The target is the LtfC/p132/Gp6 beta-sandwich domain-containing protein from Rhodococcus.

Target sequence: MSGYTPIVEPLILTRGADYVHRYNRHPNDPPFPDYTTAEIVITDGTEVGSPVIATWPALEVTADYIEFWVQSEQADLIDEGLTYQLYPHYPVEPPATDTLDFCWYEGQIERTPR

Starting minibinder: SPARYDFFVEVAREALTEEELSYLKPSHINALLSQLPEEPSREAIRRLARKAYRYLARRDARRNQ

Computed backbone of the complex, before any changes:
């Protein structure tokens, strides 16, 4: 997925609740390759070099989606107004060990009224 | 760390049958470990393992309907 422009949308948190979210592949995109990994990186600011506040590895990556389940004890630590970026890492074909990395989603952390 | 992973699995067996534990794939365990303290208590691991099994089993039952 070279040249992929990130989808901009908020990441919604509710105090006391786990963060559970599935990022579905668009039907027109190729399936996620086997062994793809992903994480959400929470940053303080949108500029290059912004401090990383937390990194949340995906619970699961399938051919069709990337799923997160972050325990409320961790999600509650994240202040509204921070930013996030979701990075899939596609393995390249053997014998290479590198990955193809891109930012799929990005946006601000928002909290529901609670 | 391989040691934290092996310890998680060891303790999870205290709370789960082998069949139940099979729902927790390596990627699941690694994601869950990232959310625990560096040296988690056995009870914290048992609680999280049971919670993860219930989540994954319920999710899989929904897919099979």
């Amino acid at each position: 997925m070279s040249g992929y422009t990130p989808i901009v949308e908020p990441l919604i948190l509710t105090r006391g609740a786990d963060y559970v979210h599935r990022y579905n592949r668009h039907p027109n995109d190729p399936p996620f390759p086997d062994y793809t990994t992903a994480e959400i990186v929470i940053t303080d600011g949108t500029e290059v070099g912004s401090p990383v506040i937390a990194t949340w590895p995906a619970l699961e990556v399938t051919a069709d989606y990337i799923e997160f389940w972050v325990q409320s004890e961790q999600a509650d630590l994240i202040d509204e107004g921070l930013t996030y970026q979701l990075y899939p890492h596609y393995p390249v074909e053997p014998p290479a060990t590198d990955t193809l990395d891109f930012c799929w989603y990005e946006g601000q952390i928002e909290r529901t009224p609670r | 760390s391989p040691a934290r992973y092996d310890f998680f699995v060891e303790v999870a067996r205290e709370a789960l049958t082998e069949e139940e534990l099979s729902y927790l794939k390596p990627s699941h365990i690694n994601a869950l470990l990232s959310q625990l303290p560096e040296e988690p208590s056995r009870e914290a691991i048992r609680r999280l393992a049971r919670k993860a099994y219930r989540y994954l089993a319920r999710r899989d039952a929904r897919r099979n309907q």

All structures and binding effects described here are predicted by computation, and none has been measured.

## Step 1: Y55L

The predicted effect of Y55L on binding is detrimental relative to the starting design, our first baseline. Y55, in binder helix 4, rests against target V20, L59 and W69 and hydrogen-bonds to target E67. With leucine, the binder cannot be placed reliably. Leucine is hydrophobic but has neither ring nor hydroxyl, so it probably cannot do both jobs. Y55 stays.

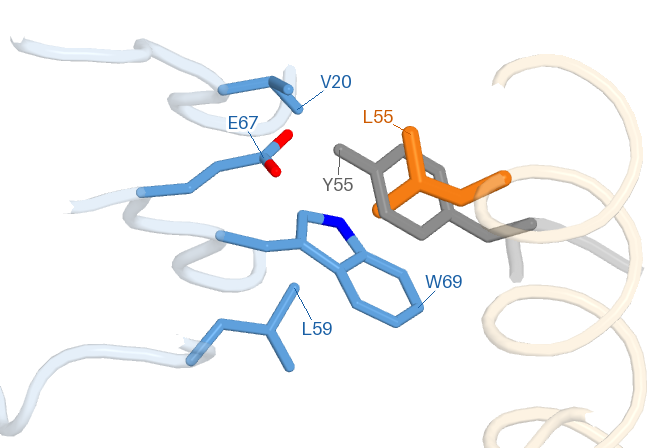
Y55L, with the old side chain in gray, the new one in orange, and target V20, L59, E67 and W69 in blue. These views use one predicted model apiece and draw its polar contacts as dashes; the text counts only contacts that most of the models share.

## Step 2: H28V

H28V is worth a look, because it hardly moves predicted binding. Histidine and valine both touch target L59 from this site in binder helix 3. Elsewhere, binder K25 gains a salt bridge to target E60, and binder S27 and Q35 gain hydrogen bonds, without a net benefit. The position seems tolerant, and the baseline keeps H28.

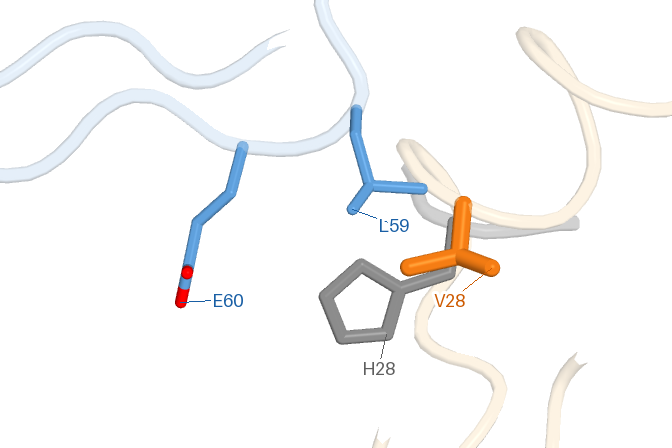
H28V beside target L59 and E60.

## Step 3: R63M

The modeled complex suggests that R63M leaves binding about where it is. R63, late in binder helix 4, forms a salt bridge with target E60 and a hydrogen bond with target Y65, but lies near the positive target R22. Methionine only grazes R22 and Y65. Relief from repulsion may offset the lost attractions, and the replacement is not kept.

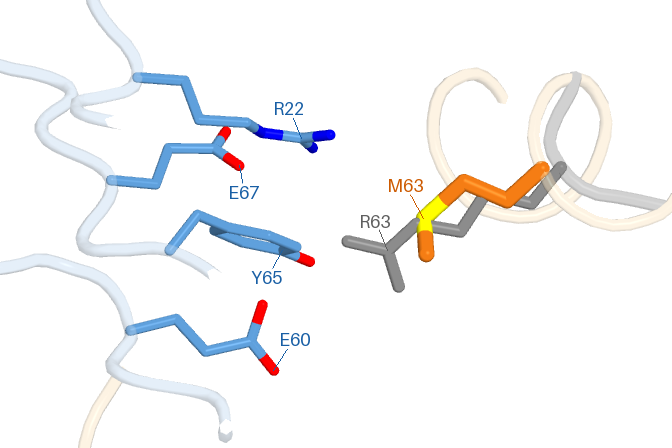
R63M near target R22, E60, Y65 and E67.

## Step 4: R59L

Taken alone, the R59L variant is predicted to bind less tightly than the baseline. R59, in binder helix 4, is also near target R22, but it forms salt bridges with target E60 and E67. Leucine gives no dependable model of the complex. It cannot pair with those acids, though that need not be the whole cause. R59 remains.

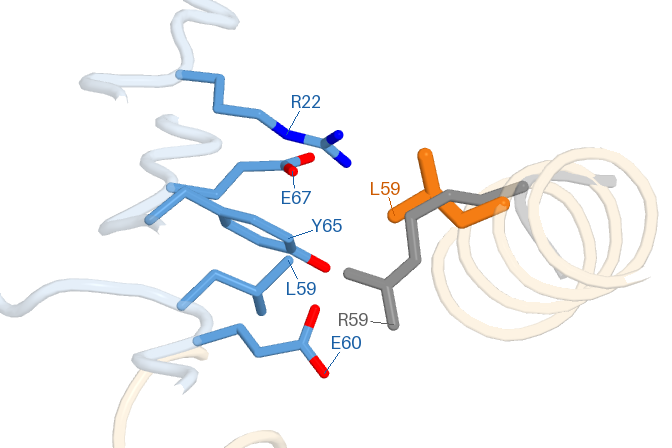
Binder R59L among target R22, L59, E60, Y65 and E67.

## Step 5: A31F

For A31F, the model expects binding to fall sharply. The methyl group of A31, in binder helix 3, sits against target L59, whereas the phenylalanine variant finds no convincing placement. An interface alanine often marks a spot where the chains come close, and a large ring plausibly lacks room here. The baseline is unchanged.

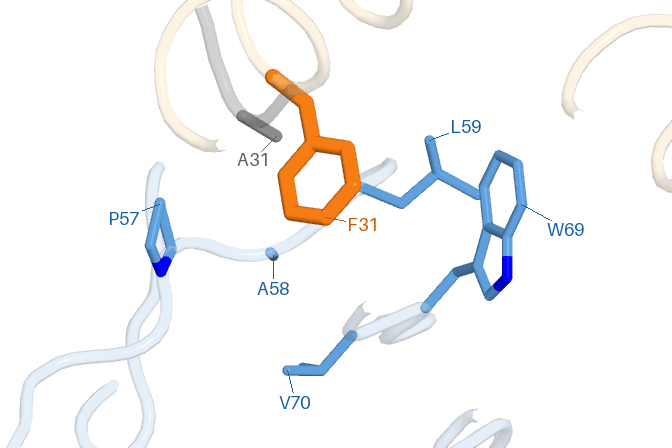
A31F with target P57, A58, L59, W69 and V70.

## Step 6: R59P

For the R59P variant, computed affinity stays roughly level with the baseline. Proline gives up the salt bridges to target E60 and E67 and makes no lasting contact, while binder R63 loses its hydrogen bond to target Y65. Proline also tends to disrupt helices, so the contacts do not explain this tolerance. R59 is retained, but lost salt bridges alone cannot account for the leucine result.

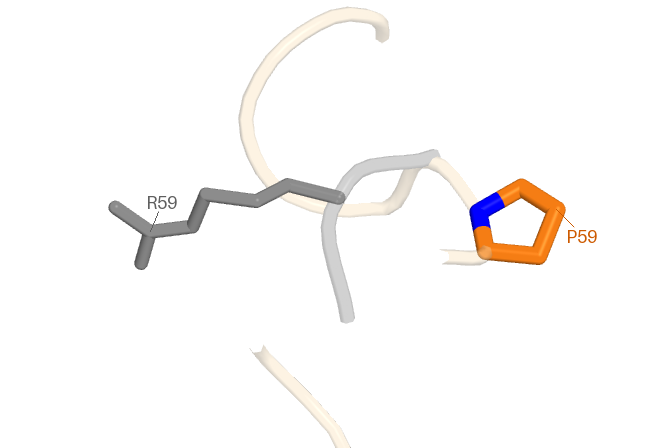
R59P, with the old binder laid onto the new pose and no target residue near enough to draw.

## Step 7: L32Y and R63K

The predicted effect of L32Y with R63K is strongly detrimental. In the baseline, L32 of binder helix 3 leans on target W69, and binder R63 engages target E60 and Y65. The variant's position on the target is uncertain. Tyrosine might crowd W69, or the shorter lysine might miss arginine's partners, but this step cannot separate the two. Neither is kept.

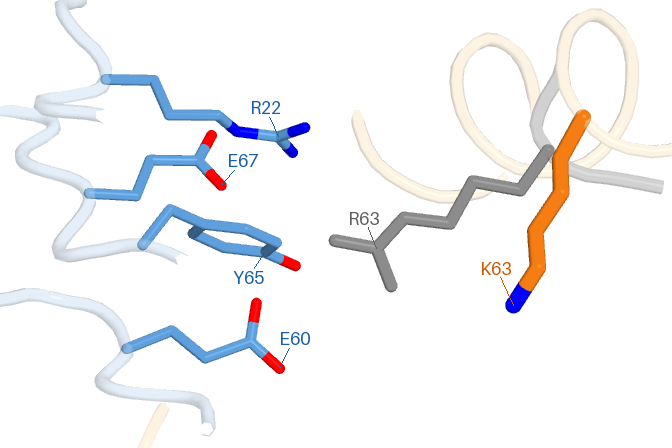
R63K beside target R22, E60, Y65 and E67.

## Step 8: L32V and R63W

L32V with R63W is worth a look, because the pair improves predicted binding. Binder V32 still reaches target W69. Binder W63 gives up the links to target E60 and Y65 and lies against target R22, exchanging a like-charge neighbor for an aromatic ring, a common partner for arginine. Binder Q35 adds a backbone hydrogen bond with target Q74, and binder K51 settles against target Q71. Neither replacement can claim the gain alone, and both enter the new baseline.

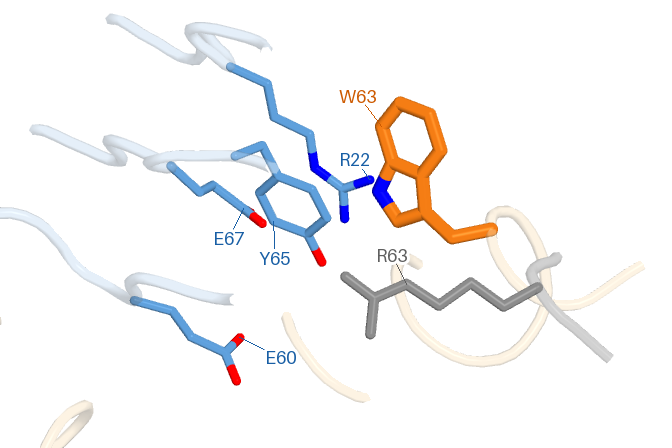
R63W beside target R22, E60, Y65 and E67.

## Step 9: A31R

The modeled complex suggests that A31R loosens binding. Arginine reaches target P57 and A58 as well as alanine's partner, L59. However, binder S34 loses target P57, and binder Q35 loses its contact with target V70 and its backbone hydrogen bond with target Q74. The long side chain appears to gain its contacts at its neighbors' expense, and A31 stays.

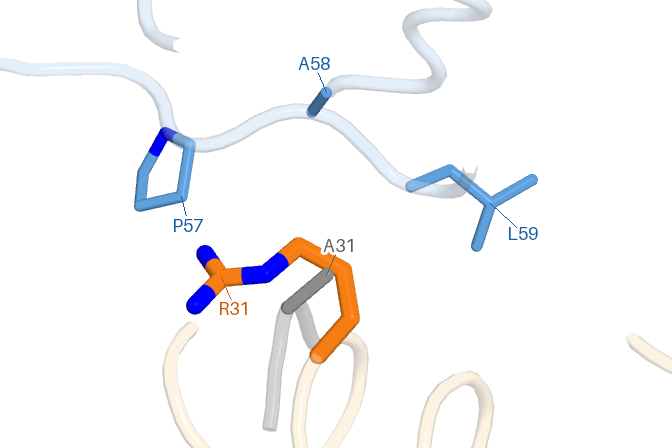
A31R alongside target P57, A58 and L59.

## Step 10: Y55W

On its own, Y55W is expected to make binding much weaker than in the baseline. Tyrosine's fit against target V20, L59 and W69 gives way to a complex with no trustworthy arrangement. Aromatic character seems insufficient: tryptophan is wider, and it lacks the hydroxyl that tyrosine offers to target E67. The replacement is dropped.

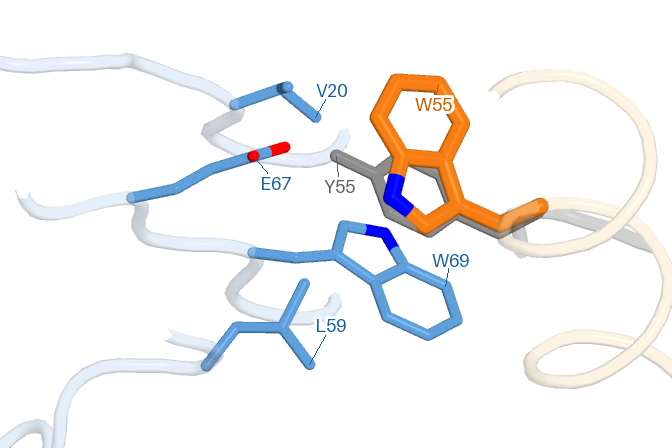
Y55W among target V20, L59, E67 and W69.

## Step 11: R59E

For R59E, the model expects a large fall in binding. The baseline arginine pairs with target E60 and E67, while the glutamate variant has no well-defined binding position. A negative charge facing those acids probably brings repulsion that the nearby target R22 cannot offset. The binder keeps R59.

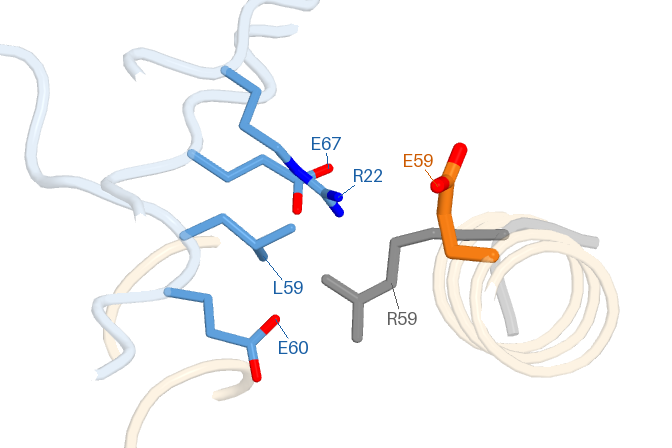
Binder R59E near target R22, L59, E60 and E67.

## Step 12: K51Q

For the K51Q variant, predicted affinity falls below the baseline. K51, in binder helix 4, touches target W69 and Q71, hydrogen-bonds to Q71 and forms a salt bridge with target D18. Glutamine preserves the W69 contact and the hydrogen bond, but loses the salt bridge and the packing against Q71. These losses accompany the drop without establishing that the site needs a positive charge. Glutamine is not adopted.

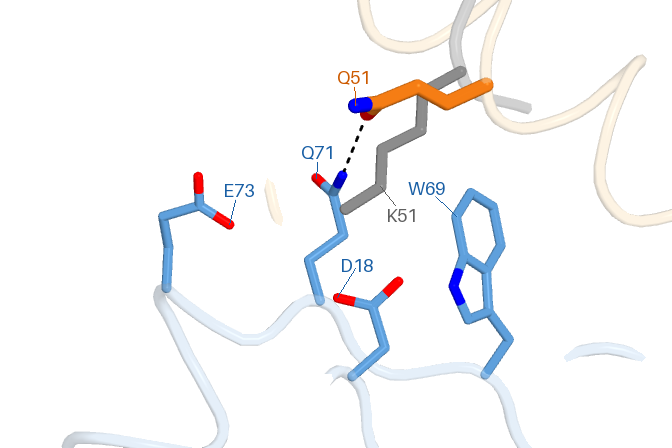
K51Q with target D18, W69, Q71 and E73.

## Step 13: Y55R

The computed effect of Y55R on binding is severely detrimental, and no reliable complex emerges. Arginine could in principle pair with target E67, tyrosine's hydrogen-bond partner. Its flexible, charged side chain is probably a poor substitute, however, for a ring lying on target V20, L59 and W69. The baseline retains Y55.

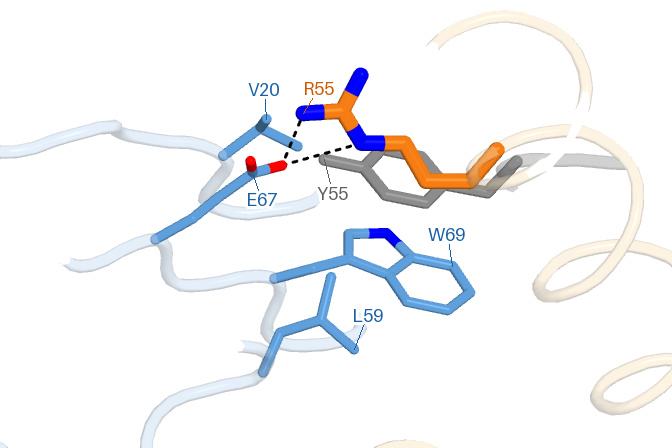
Y55R among target V20, L59, E67 and W69.

## Step 14: V32A

V32A is worth a look, because it impairs predicted binding. Binder V32 touches target W69, whereas alanine has no consistent contact with the target. Binder S27 gains a hydrogen bond to the backbone of target L59, which does not make up the difference. A methyl group seems too short to reach the tryptophan, and V32 stays.

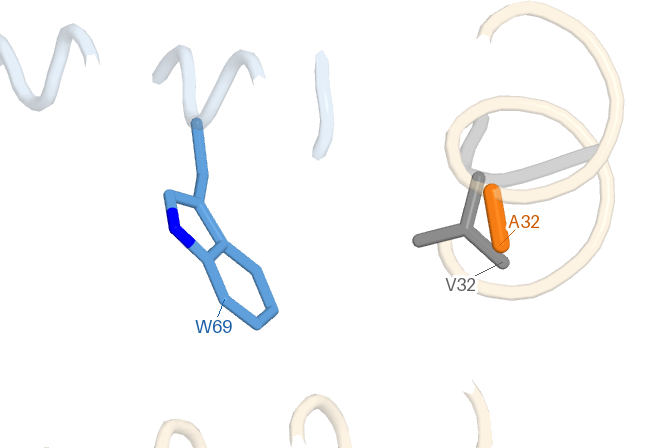
V32A next to target W69.

## Step 15: R59L

The modeled complex suggests that R59L, now in a baseline carrying V32 and W63, greatly loosens binding. As in step 4, a side chain that pairs with target E60 and E67 is removed and the binder's placement becomes uncertain. Leucine may be ill-suited to this charged patch, though why proline is tolerated in the starting design remains unclear. R59 is kept.

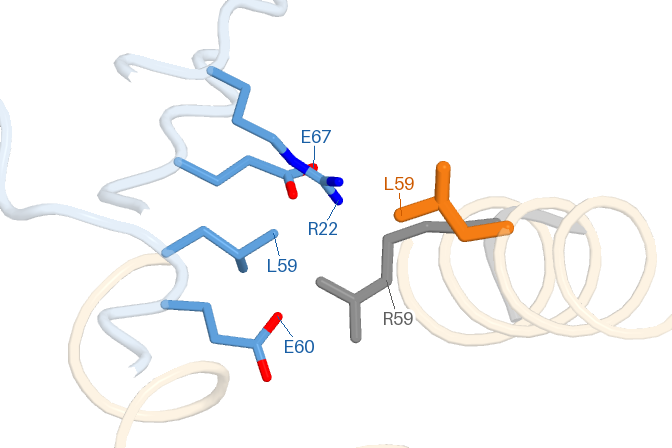
Binder R59L with target R22, L59, E60 and E67.

## Step 16: A31L

Taken alone, the A31L variant is predicted to bind less tightly than the baseline. Leucine keeps alanine's contact with target L59 and adds target P57. Meanwhile, binder S34, Q35 and K51 lose their packing against target P57, V70 and Q71, respectively. As with arginine, extra bulk seems to disturb the seating of helix 3, and the alanine remains.

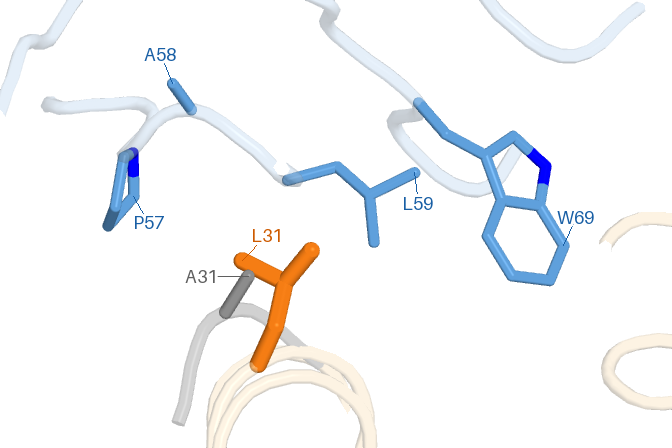
A31L beside target P57, A58, L59 and W69.

## Step 17: R62Y

For R62Y, the model expects binding to rise. R62, in binder helix 4, has no persistent partner on the target, but tyrosine rests against target V20. Binder S27 also gains a hydrogen bond to the backbone of target L59. The ring plausibly extends the hydrophobic contact that binder Y55 already makes with V20. Y62 joins the baseline.

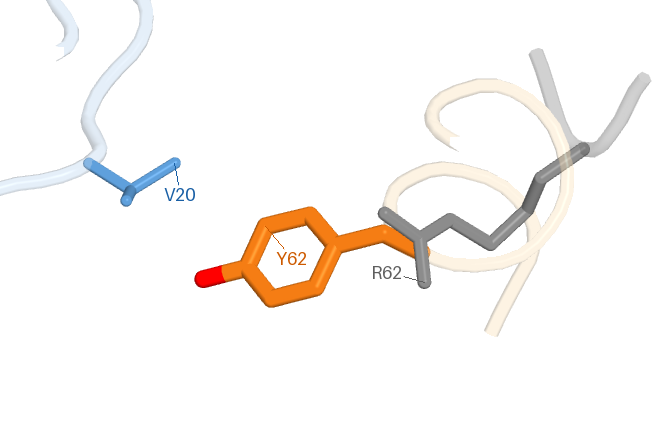
R62Y near target V20, with the old binder laid onto the new pose.

## Step 18: K51D

For the K51D variant, predicted affinity rises above the baseline. Aspartate keeps the contact with target W69 and the hydrogen bond to target Q71, but loses the Q71 packing and the salt bridge to target D18. Binder L48 shifts from target Q71 to W69, and binder S27 loses its hydrogen bond to target L59.

Glutamine keeps the same direct contacts in step 12 and fares worse, so those contacts do not explain the gain. The shorter aspartate may let L48 repack, although the two baselines also differ at binder position 62. D51 is carried forward.

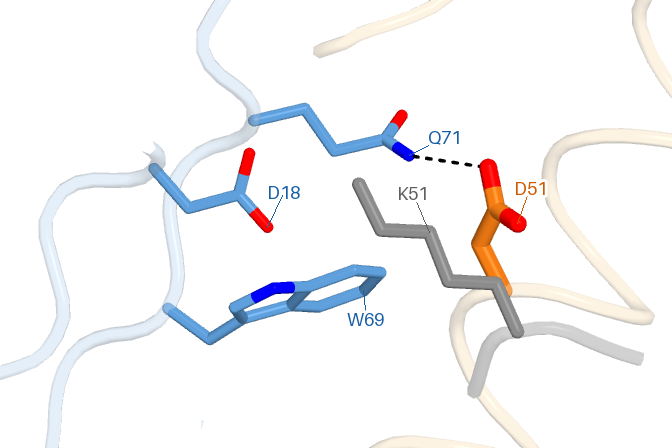
K51D with target D18, W69 and Q71.

## What the predictions favor

The best design carries L32V, K51D, R62Y and R63W. It is predicted to bind far better than the starting design, and its interface is modeled with confidence.

Final sequence: SPARYDFFVEVAREALTEEELSYLKPSHINAVLSQLPEEPSREAIRRLARDAYRYLARRDAYWNQ

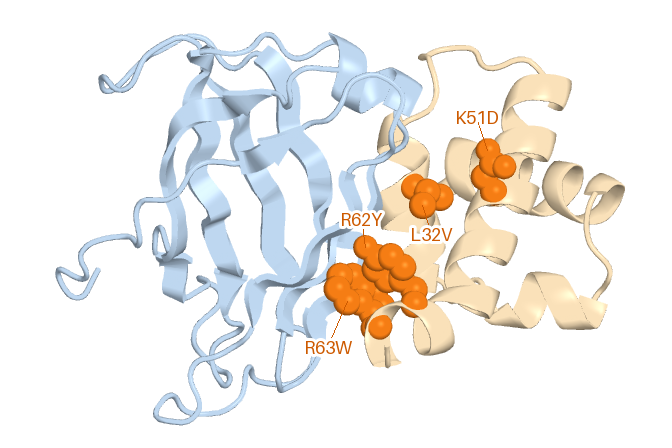
The whole final complex, with the target in pale blue, the binder in pale orange and the side chains that differ from the start as orange spheres.

The predictions favor a binder that lays helices 3 and 4 across the target's strands, covering target V20, L59 and W69. Binder Y55 touches all of these and hydrogen-bonds to target E67. Tyrosine is preferred there over leucine, and strongly over tryptophan or arginine.

On binder helix 3, size appears to matter most. Position 31 favors alanine, with leucine, arginine and especially phenylalanine to be avoided. Position 32 favors a modest hydrophobic side chain such as valine, large enough to reach target W69. Alanine falls short, and tyrosine is suspect, though tested only with R63K. Binder H28 touches target L59 and finally hydrogen-bonds to target E60, but valine does about as well in the starting design. Binder S34 contacts target P57, Q35 hydrogen-bonds to the target backbone at W69 and Q71, and neither is varied.

On binder helix 4, L48, D51 and A52 gather around target W69. Position 51 favors aspartate over lysine, and lysine over glutamine, so a salt bridge to target D18 appears dispensable. Position 59 is well served by arginine facing target E60 and E67. Leucine and glutamate are disfavored there, while proline's neutrality is unexplained. At the helix end, the predictions favor aromatic rings: Y62 against target V20, and W63, whose benefit is seen only together with V32, against target V20, H21 and R22.